A helical minibinder against a RES family NAD+ phosphorylase

The surface this binder covers, on a RES family NAD+ phosphorylase from Gemmatimonas sp., is made of short helices and the loops beside them. It mixes aromatic rings, leucines, exposed backbone and charges of both signs. Every structure and binding outcome described here comes from prediction, and none from experiment.

The target sequence, which may be one domain of the protein, is: MSTGPSAFWRYLPCGGATYWRVVGEGWTDAADTSYSKKSGGRWNPSGAFGVLYLNATRATAKANAVRYLAGHGLEIEDLLPGTGPHLVAFEVEPCDLVDVVTDVGIAVCGLPDEYPRGVDHAVCQRLGVAFHAAGEVGIACRSAQVPDTSSSTPDEAPLIDYEDGTLPTPGARLTFEEWFPAP

The starting binder, of 70 residues, is: MTREELEARRAWVIEHQGQTTEKIDALRAEPDGPDSPRRDREIRHLGIVLDNLNHVHRRVDRKLGIPPSQ

Predicted starting complex, target first:
Amino acid sequence: MSTGPSAFWRYLPCGGATYWRVVGEGWTDAADTSYSKKSGGRWNPSGAFGVLYLNATRATAKANAVRYLAGHGLEIEDLLPGTGPHLVAFEVEPCDLVDVVTDVGIAVCGLPDEYPRGVDHAVCQRLGVAFHAAGEVGIACRSAQVPDTSSSTPDEAPLIDYEDGTLPTPGARLTFEEWFPAP
Amino acid sequence: MTREELEARRAWVIEHQGQTTEKIDALRAEPDGPDSPRRDREIRHLGIVLDNLNHVHRRVDRKLGIPPSQ
């Protein structure tokens, strides 16, 4: 598309900021998307394409870490020293992401008013396939895990991996003990 | 925590110990191939999850007065 937007969705200016990925302590390549490609995520079906799932805020990263551990039957207080997930900074260049943050952006994507809650992952995954086919950089979206007091800033910024070297490179990496207690 | 809360926590931990072990076993059964490095990393990660669950199980057993297994 040389001049126009995709038929259905809108864009939100994002990036020019630090975004965050929560990774296992033993993961040496924080930009690796092979796990999301194999297992799938909210925006990508299993086996289709990789997505770098970034948190736009540290608060969202903390909430997602708590949820992840709870899914394994663990509380934060249960963690043996040195076994907690690391936090990795990604400096993301200014970019336009598909707007799944604002009420209008959510509505034009055909998502219900209760989004981000109560929506079958298959619905979001169909949208993700369309975004990938259109060549979109990624999605600006809300998280079910945190209250969003702003209608114009994302909680999460999943970036689509086209296997062409365009994903941001990882920056500073913090141990759980360094990052989780800090604001 | 009450005794009832400790017993519920214990049951929850045992359930997740089982689920984690099943995931590890399934990964170990995957054939060797180009995906083996990802598989091996996932097994290692789930081993750490299981170590944490085992630690919690021992702590809850101590609080309930259940002696260590022989």

The binder lays its second helix across the site, from the target's Tyr35 and Lys38, past Tyr68 and His72, to Leu74, Asp78 and Leu80. Its first helix reaches in beside the target's Gly73. Each design makes changes to the template, the best binder so far, and is compared with it. The starting binder is the first template.

The first design makes the changes Leu46Asp and Leu53Ile in the second helix, and is predicted to bind worse. Leu53 rests against the target's Gly73 and Leu74, whereas isoleucine only grazes His72 and Leu74. Branching closer to the backbone may spoil the fit. Leu46 only brushes the target's His72, and aspartate finds no lasting partner there, though trading a helix-friendly leucine for a charge could carry its own cost.

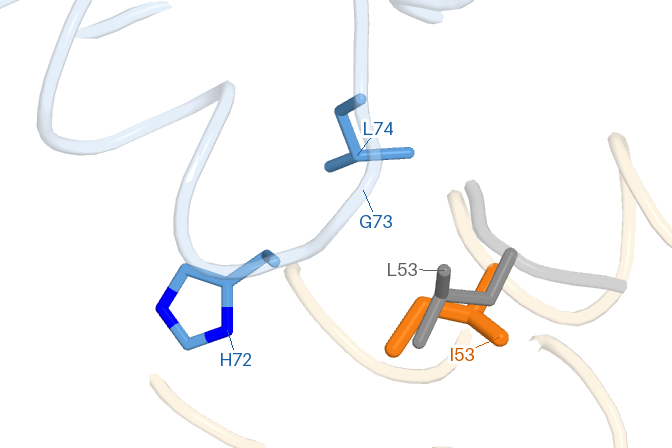
Leu53Ile beside the target's His72, Gly73 and Leu74, with the old side chain gray, the new one orange and target residues blue. These views use one predicted model apiece and draw its polar contacts as dashes; only those that persist from model to model count as bonds in the text.

His16Ser with Leu53Trp is expected to hurt greatly, and the binder can no longer be placed reliably. In the template, His16 of the first helix lies on the target's His72 and Gly73, next to the patch covered by Leu53. Serine is probably too short to replace the ring, and tryptophan may be too large for the leucine's space.

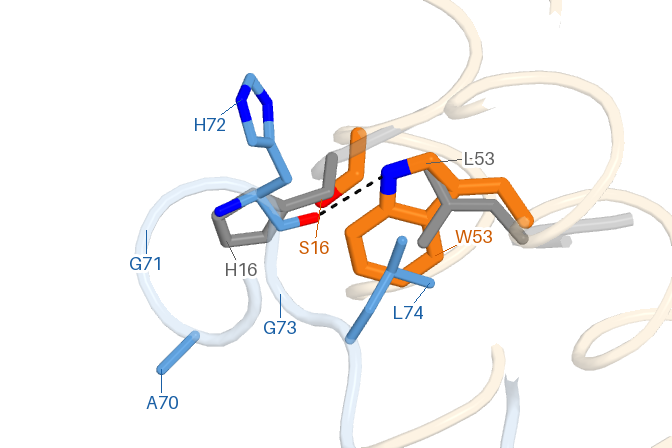
Leu53Trp and His16Ser with the target's residues Ala70 through Leu74.

With Arg9Glu and Glu30Ile, computed binding goes down sharply, and the prediction yields no dependable complex. Arg9, in the first helix, donates a hydrogen bond to the backbone of the target's Gly73 and forms a salt bridge with Asp78. Glutamate can do neither, and would bring negative charge to an acidic patch. Isoleucine in the binder's loop also removes the charge that pairs Glu30 with the target's Lys38.

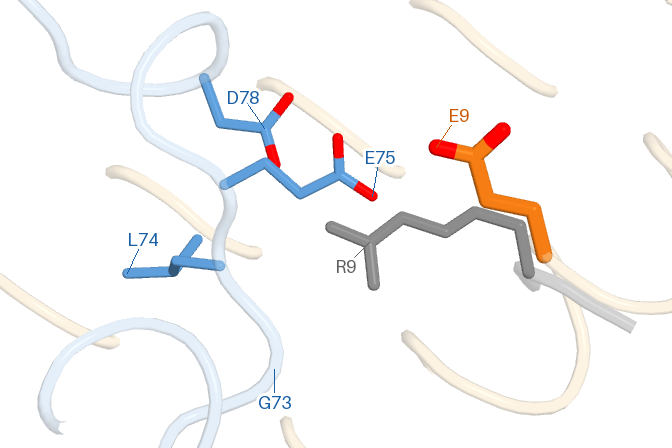
Arg9Glu with the target's Gly73, Leu74, Glu75 and Asp78.

Leu53Phe and Arg59Leu together are predicted to be strongly deleterious, leaving the binder's position uncertain. Arg59, late in the second helix, forms a salt bridge with the target's Asp78 that leucine cannot make. Phenylalanine puts a rigid ring where Leu53 meets the target's Gly73 and Leu74. Every replacement of Leu53 accompanies a loss, which suggests a need for its particular shape, although none is tested alone.

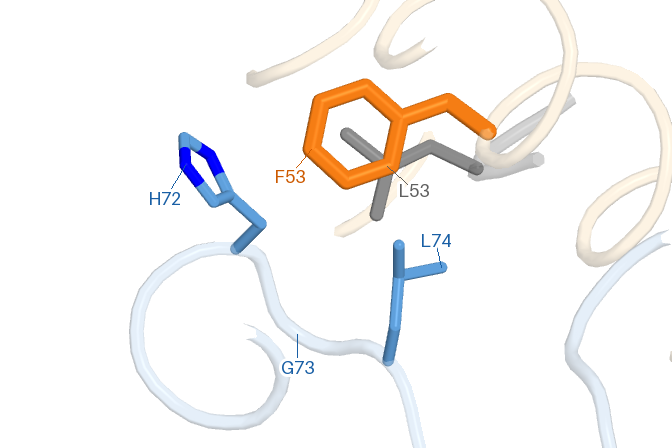
Leu53Phe with the target's His72, Gly73 and Leu74.

The pair Asp35Glu and Arg41Val, early in the second helix, is predicted to be neutral. Arg41 merely skims the target's Asp32, Ser34 and Tyr35, while valine settles against Trp27, as does the binder's Glu42. Glu35, however, loses the salt bridge that aspartate makes with the target's Lys38. Gains and losses may cancel, and the template is kept.

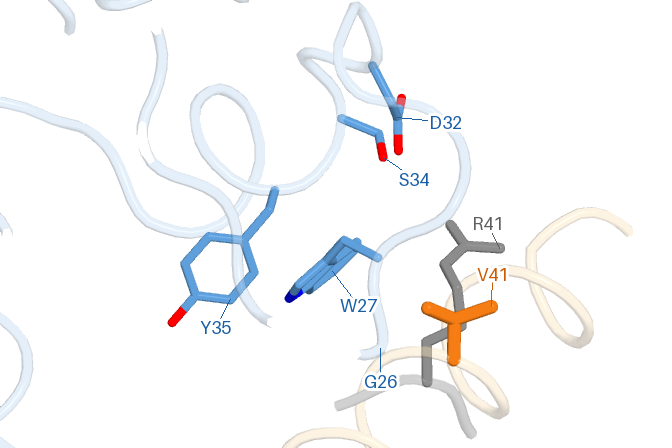
Arg41Val among the target's Gly26, Trp27, Asp32, Ser34 and Tyr35.

A design carrying Arg9Leu and Arg38Lys comes out far behind in the prediction, with the binder docked differently. Leu9 lies against the target's Leu69, Phe176 and Phe180, and Lys38 of the binder sits by Asp113, away from the arginine's place at Tyr35. Arginine to lysine preserves charge, so the loss of Arg9's bonds to the target's Gly73 and Asp78 is the likelier cause. They may help to fix the binder's orientation.

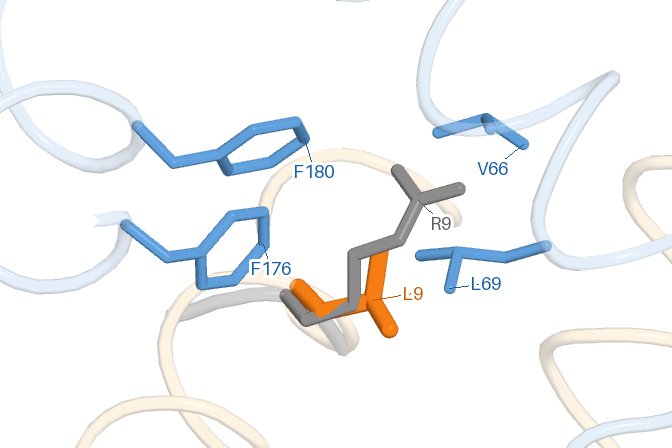
Arg9Leu with the target's Val66, Leu69, Phe176 and Phe180, the template superimposed on this design.

Arg41Glu combined with Asn52His is predicted to bind much worse. Glu41 gains contact with the target's Trp27 and hydrogen bonds to Thr28. Asn52, further along the helix, nestles among the target's Leu74, Leu79 and Leu80, bonding to the backbone of Leu80 and to Thr83. Histidine keeps these neighbors but loses the hydrogen bonds. A sheltered polar group without partners is costly, which plausibly outweighs the gains at position 41.

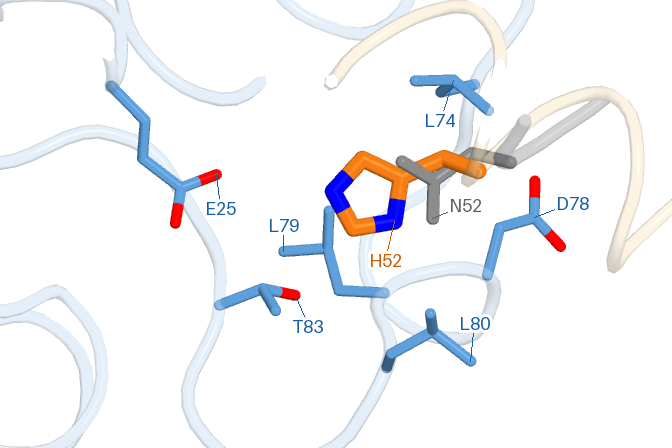
Asn52His with the target's Leu74, Leu79, Leu80 and Thr83.

When Glu30Asp joins Asp35Val, computed binding falls steeply. Both original residues form salt bridges with the target's Lys38, and neither replacement keeps a stable contact. Aspartate has the charge but apparently lacks the reach, while valine has no charge and is a poorer helix former. Since the bridge from Asp35 disappears without net harm in the Asp35Glu design, Glu30 may matter more, or the lysine may simply need an acidic partner.

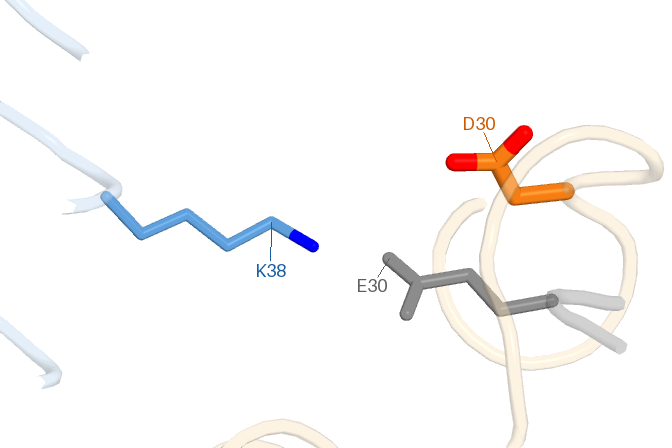
Glu30Asp with the target's Lys38.

Arg38Glu with Glu42Asp leaves computed binding about level. The binder's Arg38 leans on the target's Tyr35 but lies near the like charge of Lys38. Glutamate exchanges that repulsion for another, with the target's Asp32, and the shorter Asp42 has only a glancing contact with Tyr35. With both charges present on this part of the target, reversing a sign may just move the problem. The template stays.

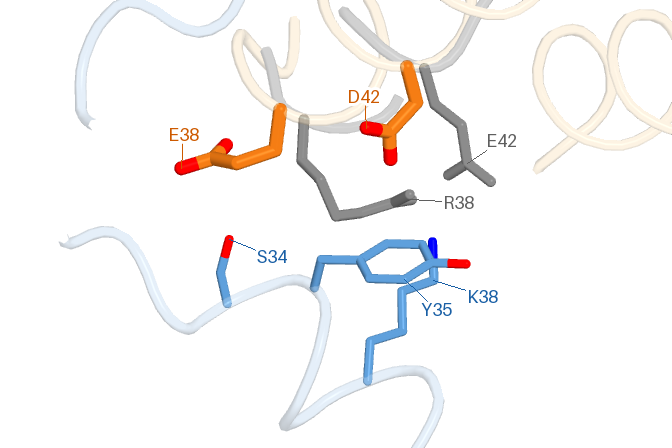
Arg38Glu and Glu42Asp with the target's Ser34, Tyr35 and Lys38.

Arg41Ser and His55Asn come out ahead in the prediction. In place of the loosely engaged arginine, serine touches the target's Trp27 and hydrogen bonds to Thr28. The binder's Arg38 and Glu42 also reach Trp27, and Arg44 meets Gly26, although Asp35 loses its salt bridge. Asn55 keeps the histidine's contact with the target's Leu80. A small polar residue at 41 seems to let the helix close on the loop, but either change could contribute. Both are carried into the new template.

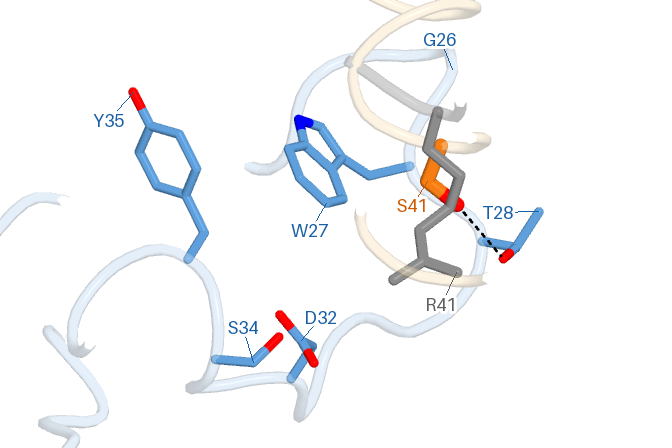
Arg41Ser with the target's Gly26, Trp27, Thr28, Asp32, Ser34 and Tyr35.

Adding Arg38Trp and Ile48Tyr is expected to hurt. Trp38 keeps the arginine's contacts with the target's Trp27 and Tyr35, without the repulsion from Lys38. Tyr48 stays on the target's Glu25 but trades Thr83 for Gly26. Nearby, the binder's Glu42 and His45 gain hydrogen bonds but lose close packing against Trp27, and Glu42 leaves Tyr35. The larger rings may disturb the seating of the helix.

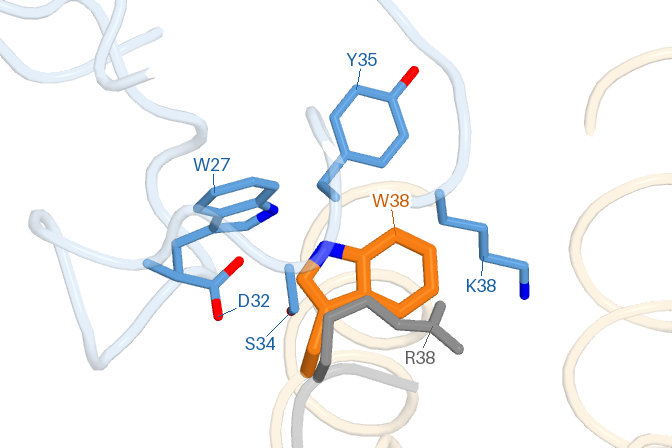
Arg38Trp with the target's Trp27, Asp32, Ser34, Tyr35 and Lys38.

With His45Val and Val56Ala, computed binding goes up. His45, in the middle of the second helix, touches the target's Trp27 and hydrogen bonds to Tyr68. Valine gives up the tyrosine and fits against Gly24, Gly26 and Trp27, where the glycines leave room for a compact nonpolar group. Ala56 keeps the contact with the target's Asp78, and alanine generally favors a helix. The binder's Ser41 adds a bond to the Thr28 backbone, and Glu42 a salt bridge to the target's Lys38. The credit cannot be divided, and both changes enter the template.

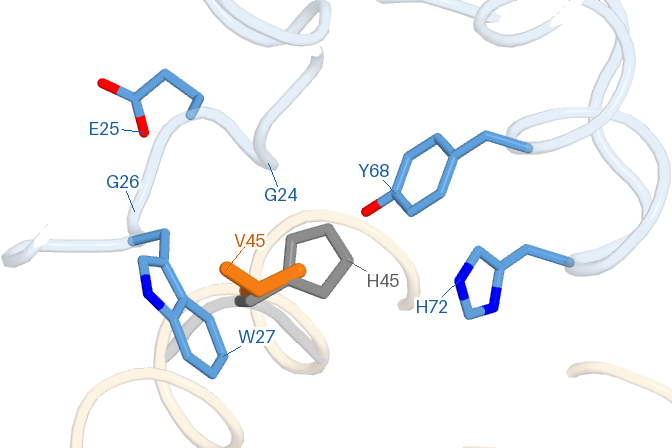
His45Val with the target's Gly24, Glu25, Gly26, Trp27, Tyr68 and His72.

Arg38Glu paired with Asn52Val is predicted to be severely deleterious, and no trustworthy arrangement emerges. Valine cannot supply Asn52's hydrogen bonds to the target's Leu80 backbone and Thr83. Because Arg38Glu appears in an earlier neutral design, suspicion falls on position 52. That earlier template was different, however, and Arg38 now touches the target's Trp27 and Ser34 as well.

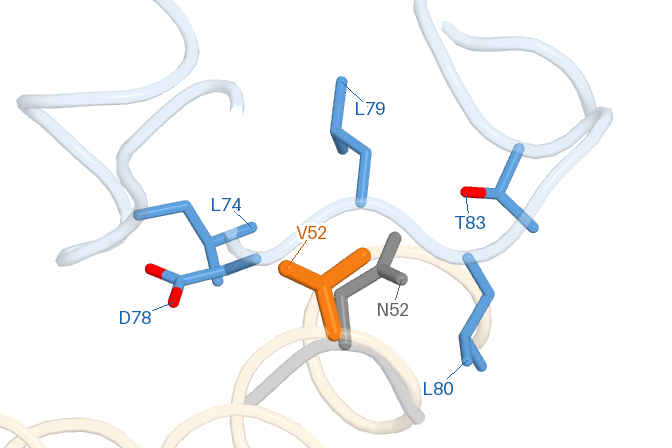
Asn52Val with the target's Leu74, Asp78, Leu79, Leu80 and Thr83, the variant superimposed on the template.

The changes Arg38Met and Asn52Lys send computed binding far down, again without a reliable placement. Methionine could plausibly lie along the target's Trp27 and Tyr35 as Arg38 does. Lysine is harder to accommodate, since it brings a long, charged chain to the leucine-lined spot where Asn52 holds a short, neutral amide.

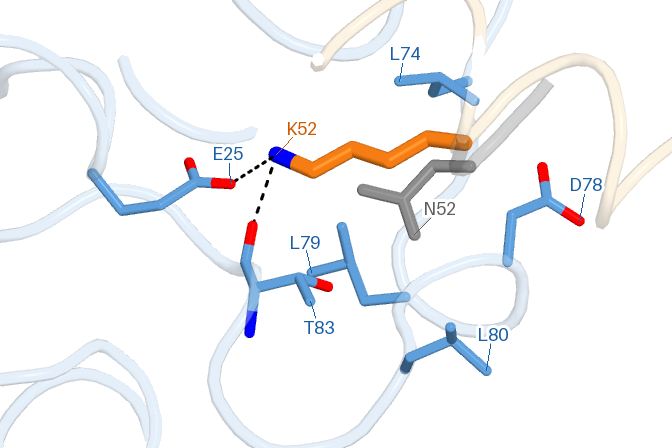
Asn52Lys with the target's Glu25, Leu74, Leu79, Leu80 and Thr83.

Arg44Tyr and Ile48Thr make no appreciable difference to predicted binding. Tyr44 still covers the target's Gly26 but lacks the arginine's hydrogen bond to its backbone. Thr48 keeps the target's Thr83 and lets go of Glu25. These lost contacts appear dispensable, but the changes bring no gain and are not kept.

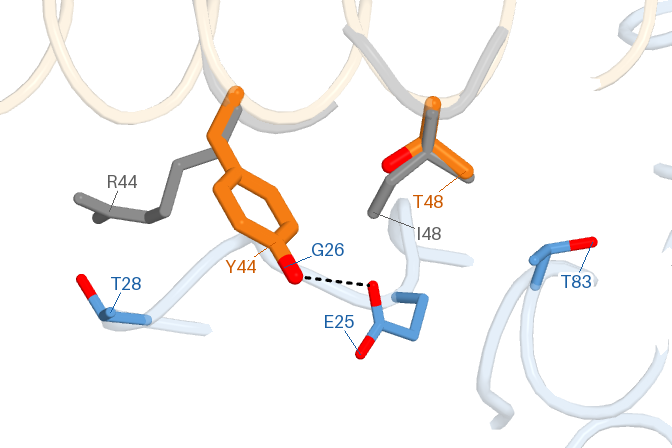
Ile48Thr and Arg44Tyr with the target's Glu25, Gly26, Thr28 and Thr83.

The design with Ser41Glu and Glu42Asp is predicted to bind worse. Glu41 preserves the serine's contacts with the target's Trp27 and Thr28, hydrogen bonds included. Asp42, however, falls short of the target's Trp27, Tyr35 and Lys38, and the binder's Glu30 also loses its bridge to that lysine. Glu42Asp was tolerated alongside Arg38Glu when Glu42 had only Tyr35 as a partner, so its length may count for more in this template.

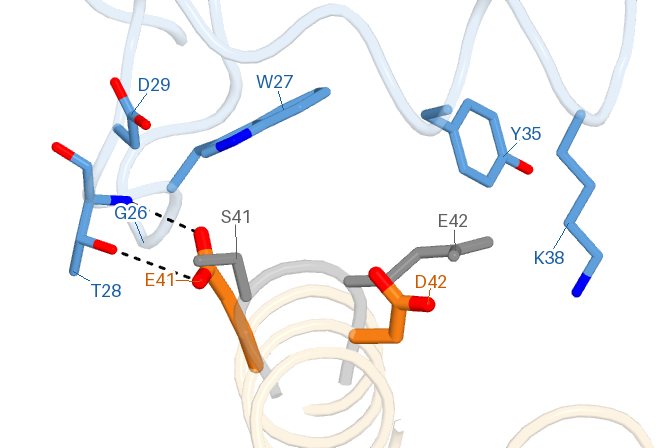
Ser41Glu and Glu42Asp with the target's Trp27, Thr28, Tyr35 and Lys38.

Ser41Val with Asn52Ser comes out behind in the prediction. Val41 touches the target's Trp27 but cannot bond to Thr28, and the binder's Glu42 and Val45 slip off Trp27. Ser52 retains the hydrogen bond to the target's Leu80 backbone while losing the one to Thr83. The setback is milder than with histidine, valine or lysine at 52, perhaps because serine does part of the asparagine's job.

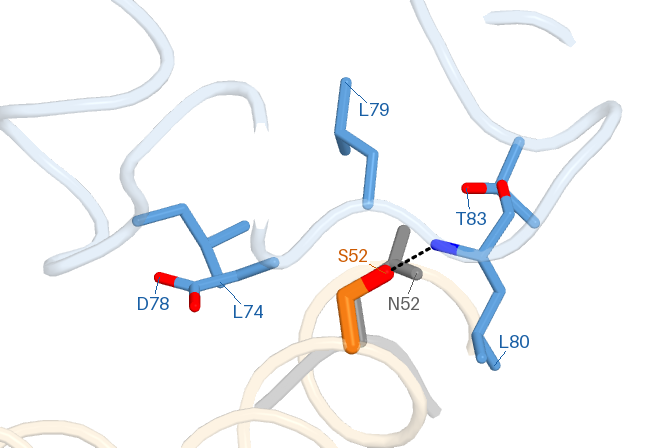
Asn52Ser with the target's Leu74, Asp78, Leu79, Leu80 and Thr83.

The best design overall carries Arg41Ser, His45Val, His55Asn and Val56Ala. It is predicted to bind far better than the starting binder, and its interface is modelled with confidence.

Its sequence is: MTREELEARRAWVIEHQGQTTEKIDALRAEPDGPDSPRRDSEIRVLGIVLDNLNNAHRRVDRKLGIPPSQ

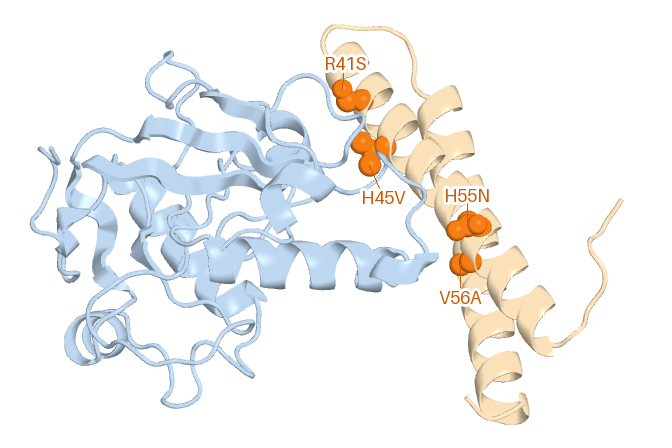
The whole final complex, with the target pale blue, the binder pale orange and the side chains that differ from the start as orange spheres.

For this target, the predictions favor arginines at binder positions 9 and 59 facing the target's Asp78, with Arg9 also bonding to the Gly73 backbone. They favor histidine at 16 and leucine at 53 over the target's His72 to Leu74 stretch. Position 52 appears to need a short amide that bonds to both the target's Leu80 backbone and Thr83. Nearby, the binder's Asn55 and Ala56 fit against the target's Leu80 and Asp78.

Along the target's Gly24 to Thr28 loop, the predictions favor small side chains: a hydrogen-bonding serine at 41 and a nonpolar valine at 45. Glutamates at 30 and 42 have the reach to pair with the target's Lys38, while positions 44 and 48 allow some variety. The changes to avoid are removing the arginines at 9 and 59, shortening those glutamates, replacing Asn52 or Leu53, and putting large rings at 38 and 48 together. Because every design alters a pair of residues, each of these preferences remains an inference.